A lone phenylalanine, set in a helical stretch among charged and polar neighbours, is the most distinctive residue of the site considered here. The target is an RNA-binding protein from a Planctomycetota bacterium, possibly a single domain of it, and the binder is a nanobody of 118 residues.

Target sequence: MAGSNEISRRDGLTLAQAVKAAGLAETGGQGKFIIREGQIRVNGVPETKPGAQLKVGDRIAMDGEPEWIVTE

Starting nanobody: QVQLQESGGGLVQAGGSLRLSCAASGSVSSDDIMGWYRQAPGKEREFVAAISGGGTPYYADSVKGRFTISRDNAKNTVYLQMNSLKPEDTAVYYCAVHELSENDEVYWGQGTQVTVSS

This is the structural model for those sequences.
């Protein structure tokens, strides 16, 4: 976790998957909730769709947490 | 099907406190998120606070430090302790249960009025 905040896109990555992989949510339901309530920003802009597809280079943030970047 | 019953609303002077309760009947999973929204006259319903089955709370910025949410899973009940109330907290407060499984259902209570006088 410290020193590297990257999530691989591989064959596809939704915001909900990324939020869980980053440890920003304990469960899928919690992840969907925090996304839908606007707690997650993608490239600085709130994204409220848990199914939003992420691209390499996208940056995922939540207040009070380190930023994460989507990689290959 | 989940049914929700709110209680604890009322009239209070600014600086005062109220505690809201919401009991859920029916099937509520520990994975469900319970919470509170509010709607003032002429405004959209807005998020206030929520708590996961594991006890992780979430708050709107406008209530952080003044409101505390808690949950009793054995009673399927969520509580909102509201301290240091301000006139701008005046609203109908709605309990909500978010069933965030494959169905993505949100269940709403009937609402309870909170009025904060100056």
């Amino acid at each position: 976790m410290a020193g590297s905040n990257e999530i691989s896109r591989r064959d596809g990555l939704t915001l909900a998957q990324a939020v869980k992989a980053a440890g920003l949510a304990e469960t899928g339901g919690q992840g969907k909730f925090i996304i839908r309530e606007g707690q997650i920003r993608v490239n600085g802009v709130p994204e409220t769709k848990p199914g939003a597809q992420l691209k390499v280079g996208d940056r995922i943030a939540m207040d009070g947490e380190p930023e994460w970047i989507v990689t290959e | 099907q989940v049914q929700l019953q709110e209680s604890g609303g009322g009239l209070v002077q600014a600086g005062g406190s109220l505690r809201l309760s919401c009991a859920a009947s029916g099937s509520v999973s520990s994975d469900d998120i319970m919470g509170w929204y509010r709607q003032a006259p002429g405004k959209e319903r807005e998020f206030v606070a929520a708590i996961s089955g594991g006890g992780t709370p979430y708050y709107a910025d406008s209530v952080k430090g003044r409101f505390t949410i808690s949950r009793d899973n054995a009673k399927n009940t969520v509580y909102l302790q509201m301290n240091s109330l301000k006139p701008e907290d005046t609203a109908v407060y709605y309990c909500a249960v978010h069933e965030l499984s494959e169905n993505d259902e949100v269940y709403w209570g009937q609402g309870t009025q909170v009025t904060v006088s100056s």

All structures and outcomes come from computational prediction rather than measurement, and real binding may differ. Numbering runs sequentially along each chain, not by an antibody scheme. Each trial mutates the incumbent, the best nanobody so far, and is compared with it. The starting design has no reliably modelled position on the target.

Trial 1 changes serine 101 to glutamate in CDR3 and is predicted to stabilize the complex. The nanobody now settles into a defined pose, although Glu101 only grazes target Thr27 and Gly29, too light a contact to explain the gain. This variant becomes the incumbent.

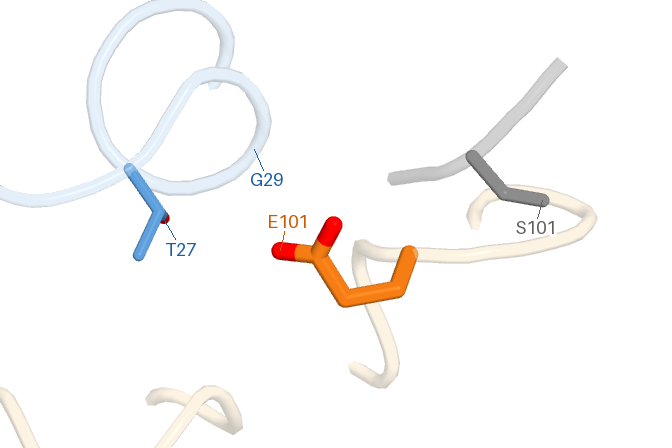
Serine 101 to glutamate beside target Thr27 and Gly29, with the old side chain in gray, the new one in orange and target residues in blue. These views use one predicted model apiece and draw its polar contacts as dashes; some don't hold up in repeat predictions, and the text doesn't count them.

Trial 2, leucine 100 to threonine in CDR3, gives a large predicted loss. Leu100 rests against target Gly29 and Phe33, whereas the variant cannot be placed reliably. The shorter, more polar threonine probably fails to cover this nonpolar surface, and leucine stays.

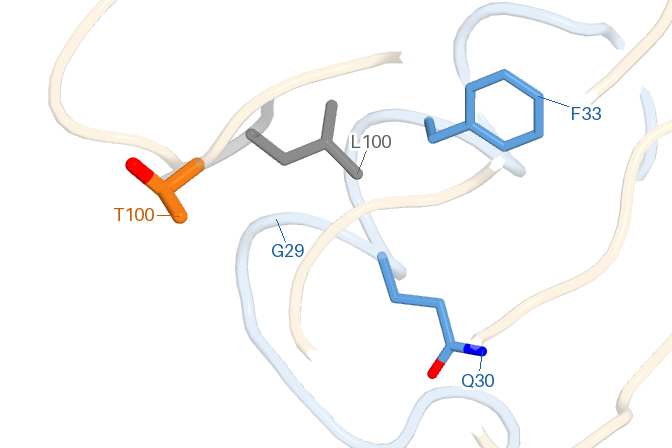
Leucine 100 to threonine, laid onto the incumbent's pose, near target Gly29, Gln30 and Phe33.

Trial 3 combines tyrosine 59 to serine in CDR2 with aspartate 104 to glutamate in CDR3, and predicted stability is essentially unchanged. Position 59 keeps its hydrogen bond to target Gln39, which is made through the backbone. Asp104 forms salt bridges with target Lys32 and Arg36, and the longer glutamate retains only the one to Arg36. Neither mutation is kept.

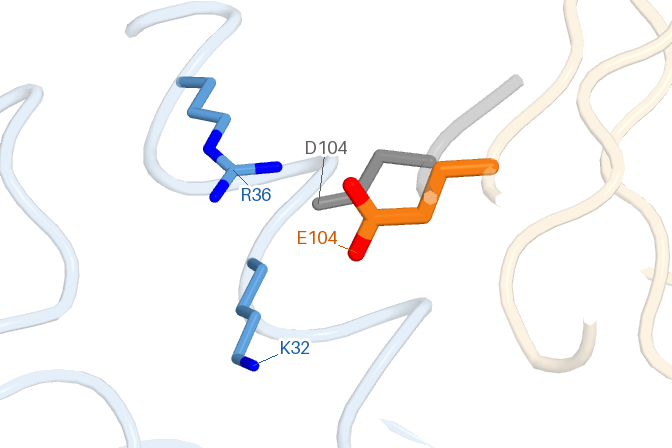
Aspartate 104 to glutamate with target Lys32 and Arg36.

In trial 4, tyrosine 59 to alanine leaves the nanobody about as likely to bind, by the model. The backbone hydrogen bond to target Gln39 fades to a glancing contact, so neither it nor the tyrosine ring appears essential. The incumbent stands.

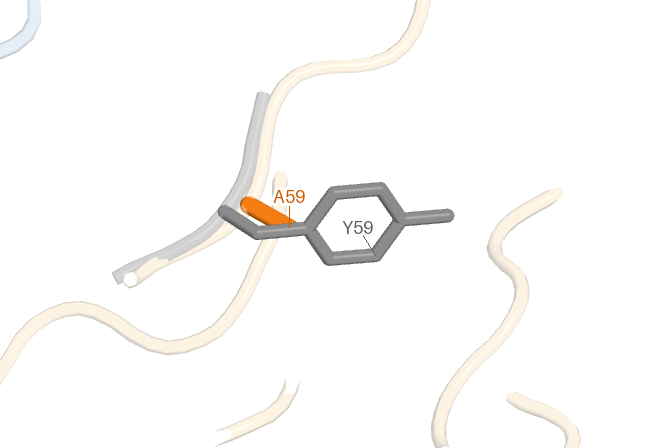
Tyrosine 59 to alanine, with no target residue close enough to be drawn.

Trial 5, leucine 100 to phenylalanine, is predicted to destabilize the complex. Leucine's packing on target Gly29 and Phe33 gives way to an uncertain pose, and the mutation is dropped. Both residues are hydrophobic, which suggests that shape also matters here.

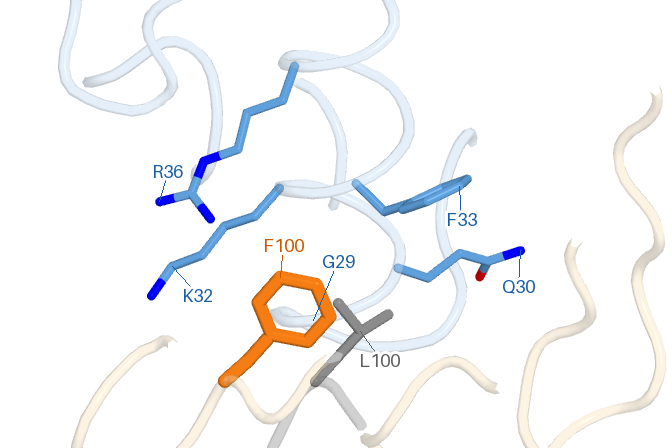
Leucine 100 to phenylalanine near target Gly29, Lys32 and Phe33.

Trial 6 pairs tyrosine 58 to tryptophan in CDR2 with histidine 98 to valine in CDR3, for a predicted loss. In the incumbent, Tyr58 hydrogen-bonds to target Gln30 and lies against Ile34 and Gln39, while His98 touches target Phe33. The variant has no dependable pose and is discarded, and this trial alone cannot assign the blame.

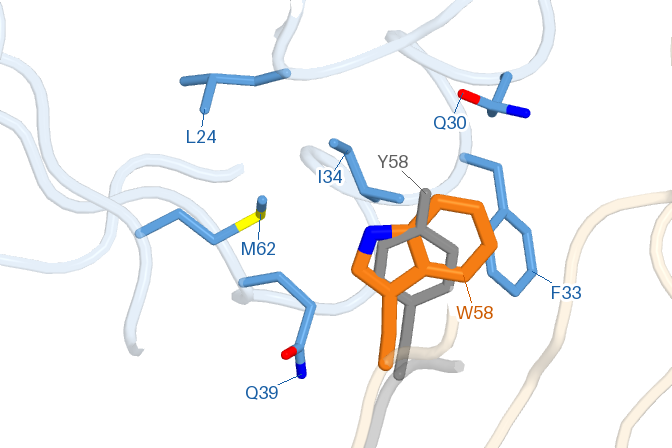
Tyrosine 58 to tryptophan near target Gln30, Phe33, Ile34 and Gln39.

With aspartate 104 to tryptophan in trial 7, the nanobody is less likely to bind, by the model. A bulky neutral ring cannot replace the salt bridges to target Lys32 and Arg36, which plausibly explains why the pose becomes uncertain. Asp104 is retained.

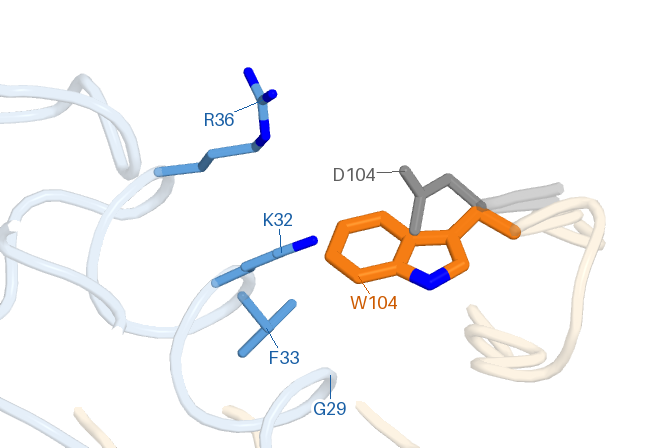
Aspartate 104 to tryptophan near target Lys32, Phe33 and Arg36.

Trial 8 changes aspartate 31 to glutamate in CDR1 and serine 52 to asparagine in CDR2, with no clear predicted effect. Before and after, position 31 only brushes target Thr27, and position 52 only brushes target Gln30. The nanobody's Glu101 comes to rest against Thr27 without evident benefit, and the incumbent is unchanged.

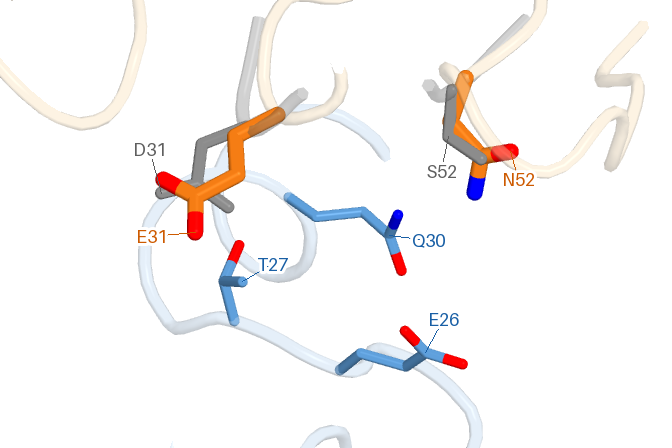
Serine 52 to asparagine and aspartate 31 to glutamate near target Glu26, Thr27 and Gln30.

Trial 9 makes tyrosine 58 to tryptophan on its own and yields a predicted gain. The hydrogen bond to target Gln30 is lost, but the larger ring lies across Gln30, Ile34 and Gln39 and now reaches Phe33. Broader nonpolar contact apparently outweighs the polar bond, and Trp58 is carried forward. The loss in trial 6 therefore points to Val98, at least in that pairing.

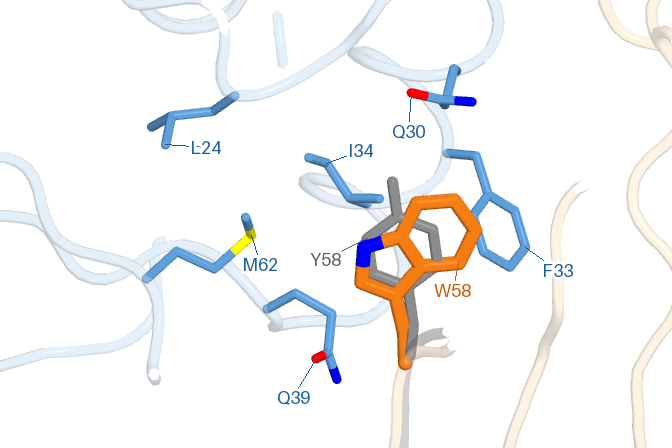
Tyrosine 58 to tryptophan with target Gln30, Phe33, Ile34 and Gln39.

Trial 10, serine 52 to threonine, is predicted to destabilize the complex severely. Ser52 makes only marginal contact with target Gln30, yet the variant loses its defined pose and is rejected. Since asparagine is tolerated in trial 8, the cause may be threonine's branching next to the backbone rather than size alone.

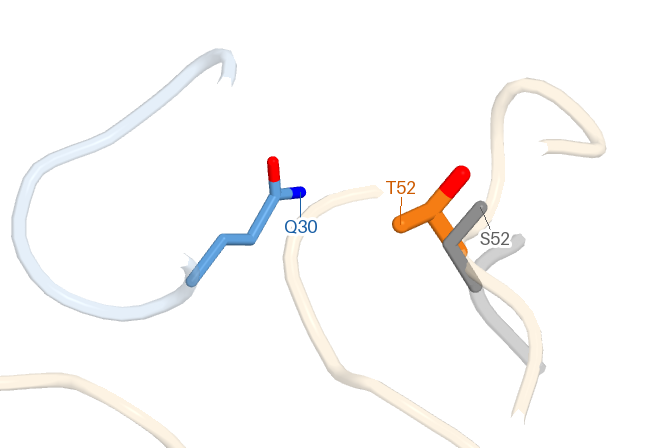
Serine 52 to threonine beside target Gln30.

In trial 11, glycine 54 to serine in CDR2 makes binding more likely, by the model. Glycine has no consistent contact with the target, whereas serine hydrogen-bonds to target Glu26. A small hydroxyl side chain is a natural partner for this acidic loop residue, and Ser54 joins the incumbent.

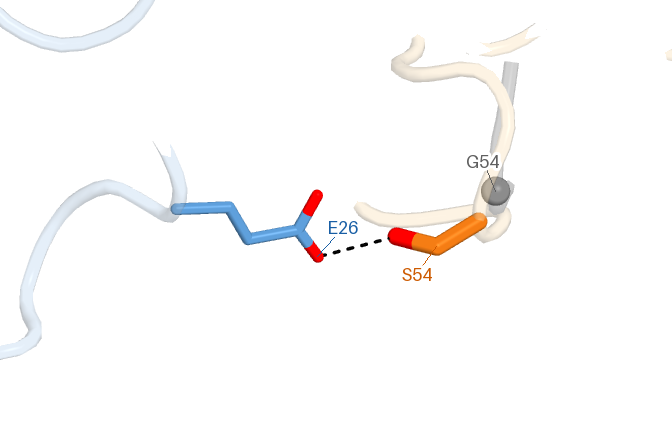
Glycine 54 to serine with target Glu26.

Trial 12, histidine 98 to phenylalanine, produces a predicted loss. Both rings lie against target Phe33, and the nanobody's Glu101 even gains a hydrogen bond to the backbone of target Gln30. The contacts do not explain the result, and the mutation is not kept.

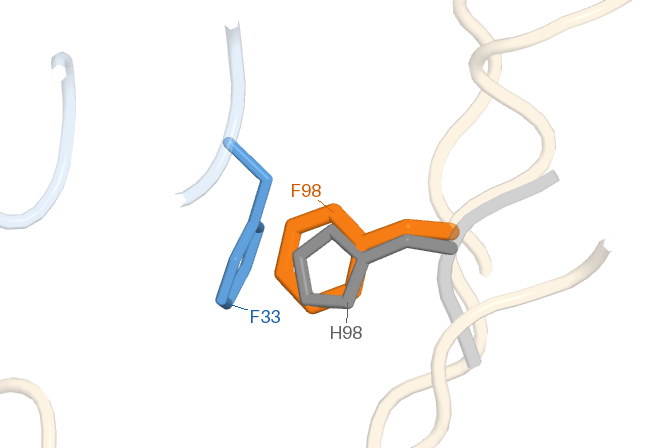
Histidine 98 to phenylalanine against target Phe33.

Trial 13 joins histidine 98 to isoleucine with glutamate 99 to arginine, both in CDR3, and is predicted to stabilize the complex. Ile98 keeps the contact with target Phe33, and position 99 has no lasting target contact in either form. The loop seems to reseat around target Lys32: Leu100 gains packing and a backbone hydrogen bond there, and Asp104 regains a salt bridge to it that had lapsed. Glu101 no longer packs against target Thr27. Both mutations are carried forward, and the credit cannot be divided between them.

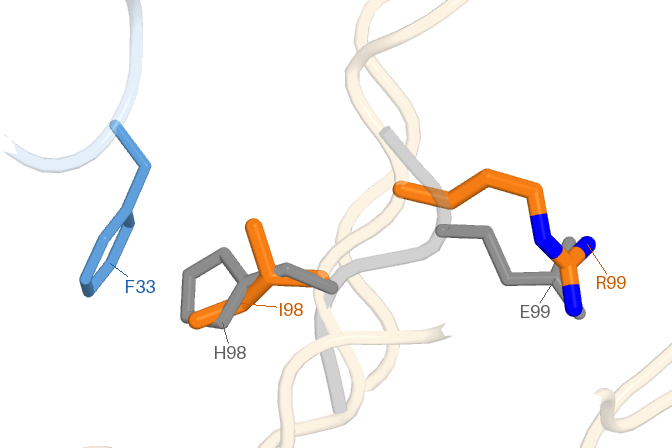
Histidine 98 to isoleucine and glutamate 99 to arginine, with target Phe33.

Trial 14, tyrosine 59 to lysine, brings a predicted loss. The backbone hydrogen bond to target Gln39 survives, and Leu100 gains contact with target Gln30. However, the nanobody's Ile33 loses its packing on Gln30, its Phe47 leaves target Phe33, and Leu100 loses the hydrogen bond to target Lys32. Given that serine and alanine are tolerated earlier, the long, charged lysine may shift the whole pose. Tyr59 stays.

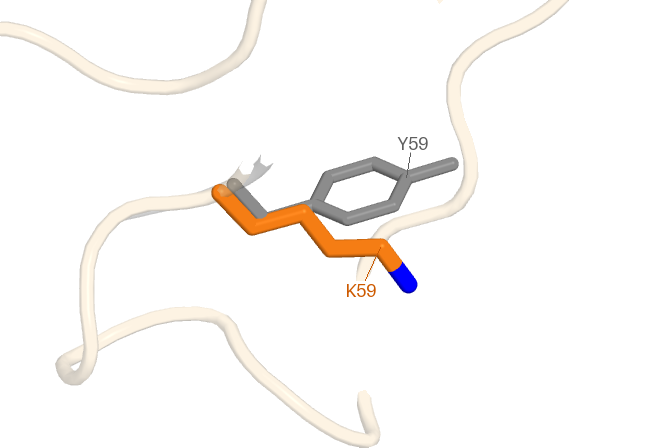
Tyrosine 59 to lysine, with no target residue near enough to be shown.

Trial 15 makes leucine 100 to phenylalanine in the current incumbent, and the model finds it far less likely to bind. The ring still meets target Gly29 and Phe33, but the packing and backbone hydrogen bond to target Lys32 disappear. Neighbouring Glu101 also loses its hydrogen bonds to target Thr27 and the Gly29 backbone. The bulkier residue probably displaces the loop, and it is again rejected.

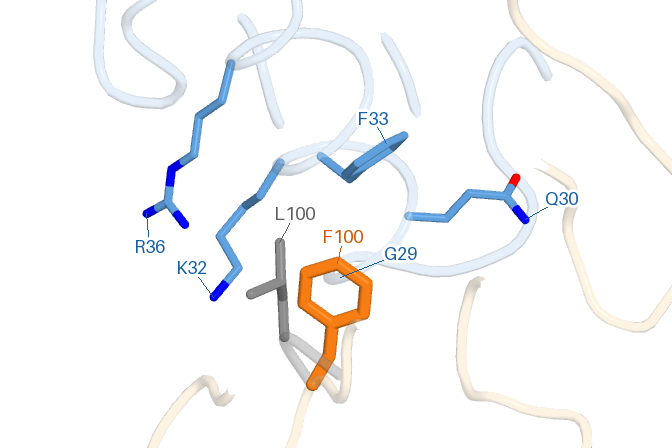
Leucine 100 to phenylalanine with target Gly29, Gln30, Lys32 and Phe33.

A large predicted loss follows serine 52 to aspartate in trial 16. Serine's faint contact with target Gln30 is replaced by no reliable pose at all, so Ser52 stays. Aspartate resembles the tolerated asparagine in shape, which suggests that its negative charge is unwelcome near target Glu26.

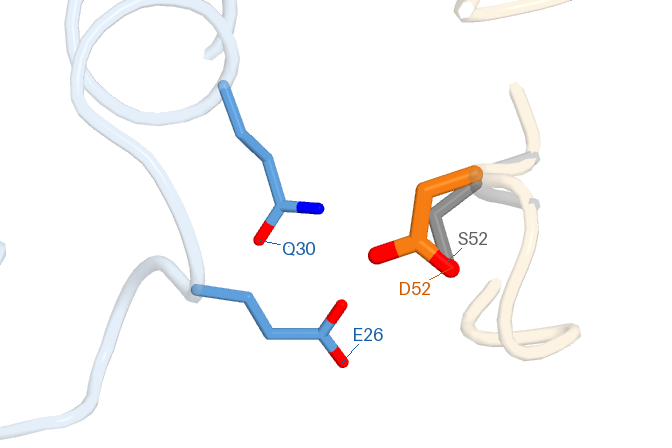
Serine 52 to aspartate, laid onto the incumbent's pose, near target Glu26 and Gln30.

Trial 17, alanine 50 to methionine in CDR2, is predicted to destabilize the complex strongly. Ala50 sits directly against target Phe33, and the variant cannot be positioned with confidence. There is probably no room for a long side chain, and alanine is retained.

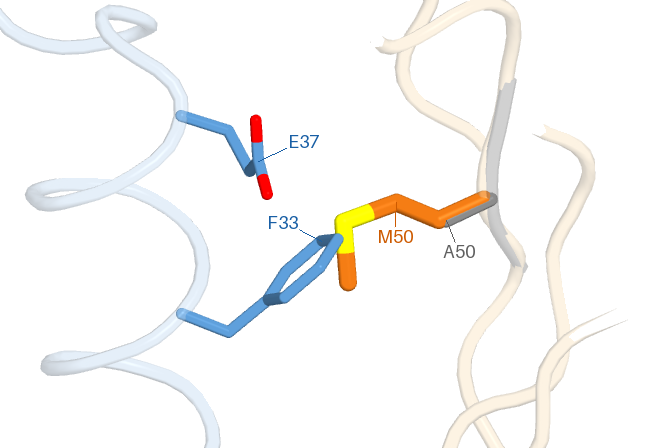
Alanine 50 to methionine, laid onto the incumbent's pose, near target Phe33 and Glu37.

In trial 18, isoleucine 33 to glycine in CDR1 makes binding much less likely, by the model. The nanobody's Ile33 lies against target Gln30 and Phe33, and without it the pose is undefined. Glycine likely leaves a gap and loosens the loop, so the mutation is dropped.

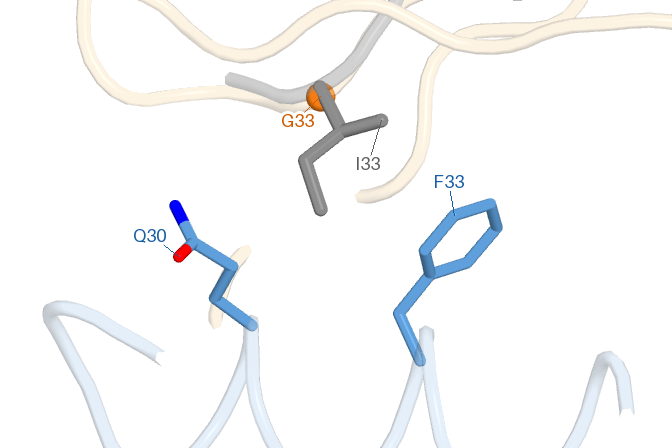
Isoleucine 33 to glycine, laid onto the incumbent's pose, near target Gln30 and Phe33.

Trial 19 combines leucine 100 to arginine with aspartate 104 to lysine and gives a large predicted loss. Leu100's contacts with target Gly29, Lys32 and Phe33 and Asp104's salt bridges give way to an uncertain pose. Both new side chains would bring positive charge toward target Lys32 and Arg36, so repulsion is plausible, though their separate effects are unknown. Neither is kept.

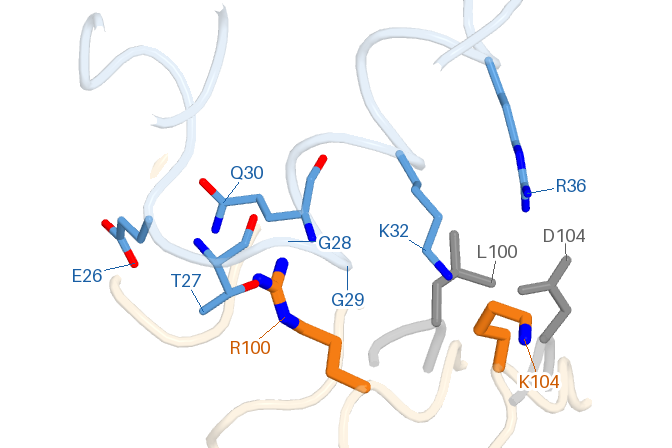
Leucine 100 to arginine and aspartate 104 to lysine, laid onto the incumbent's pose, near target Gly29, Lys32 and Arg36.

The best design overall is the incumbent from trial 13, carrying Ser54, Trp58, Ile98, Arg99 and Glu101. By the model, it is far more likely to bind than the starting nanobody, and its interface is predicted with confidence.

Final nanobody: QVQLQESGGGLVQAGGSLRLSCAASGSVSSDDIMGWYRQAPGKEREFVAAISGSGTPWYADSVKGRFTISRDNAKNTVYLQMNSLKPEDTAVYYCAVIRLEENDEVYWGQGTQVTVSS

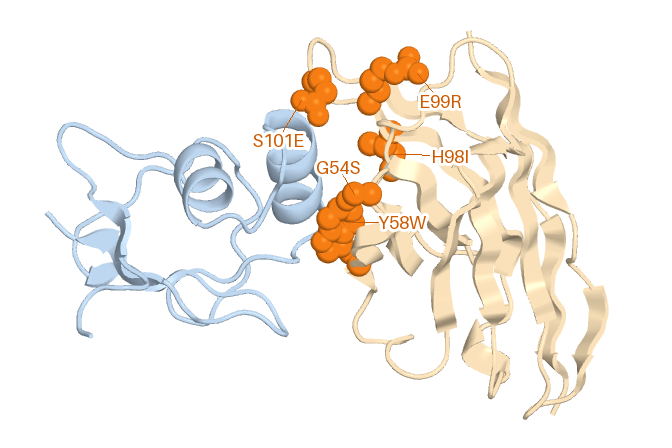
The whole final complex, with the target in pale blue, the binder in pale orange and side chains that differ from the start as orange spheres.

The predictions favor a close-fitting nonpolar enclosure around target Phe33, formed by the nanobody's Ile33, Phe47, Ala50, Trp58, Ile98 and Leu100. Each tested position has its own preference: a substantial side chain at 33, a small one at 50, a broad aromatic at 58 and leucine at 100. Isoleucine suits position 98, at least alongside Arg99.

Around this core, the model favors complementary polar groups. An acid at 104 faces target Lys32 and Arg36, Ser54 bonds to target Glu26, and Glu101 bonds to target Thr27 and the Gly29 backbone. The framework adds untested contacts, from Tyr37 to target Glu37 and from Lys64 to target Asp63, although the nanobody's Asp61 lies near that same negative charge.

The predictions argue against extra bulk at 50, glycine at 33, threonine or aspartate at 52, lysine at 59, phenylalanine and probably valine at 98, and threonine or phenylalanine at 100. They also disfavor giving up the negative charge that faces target Lys32 and Arg36.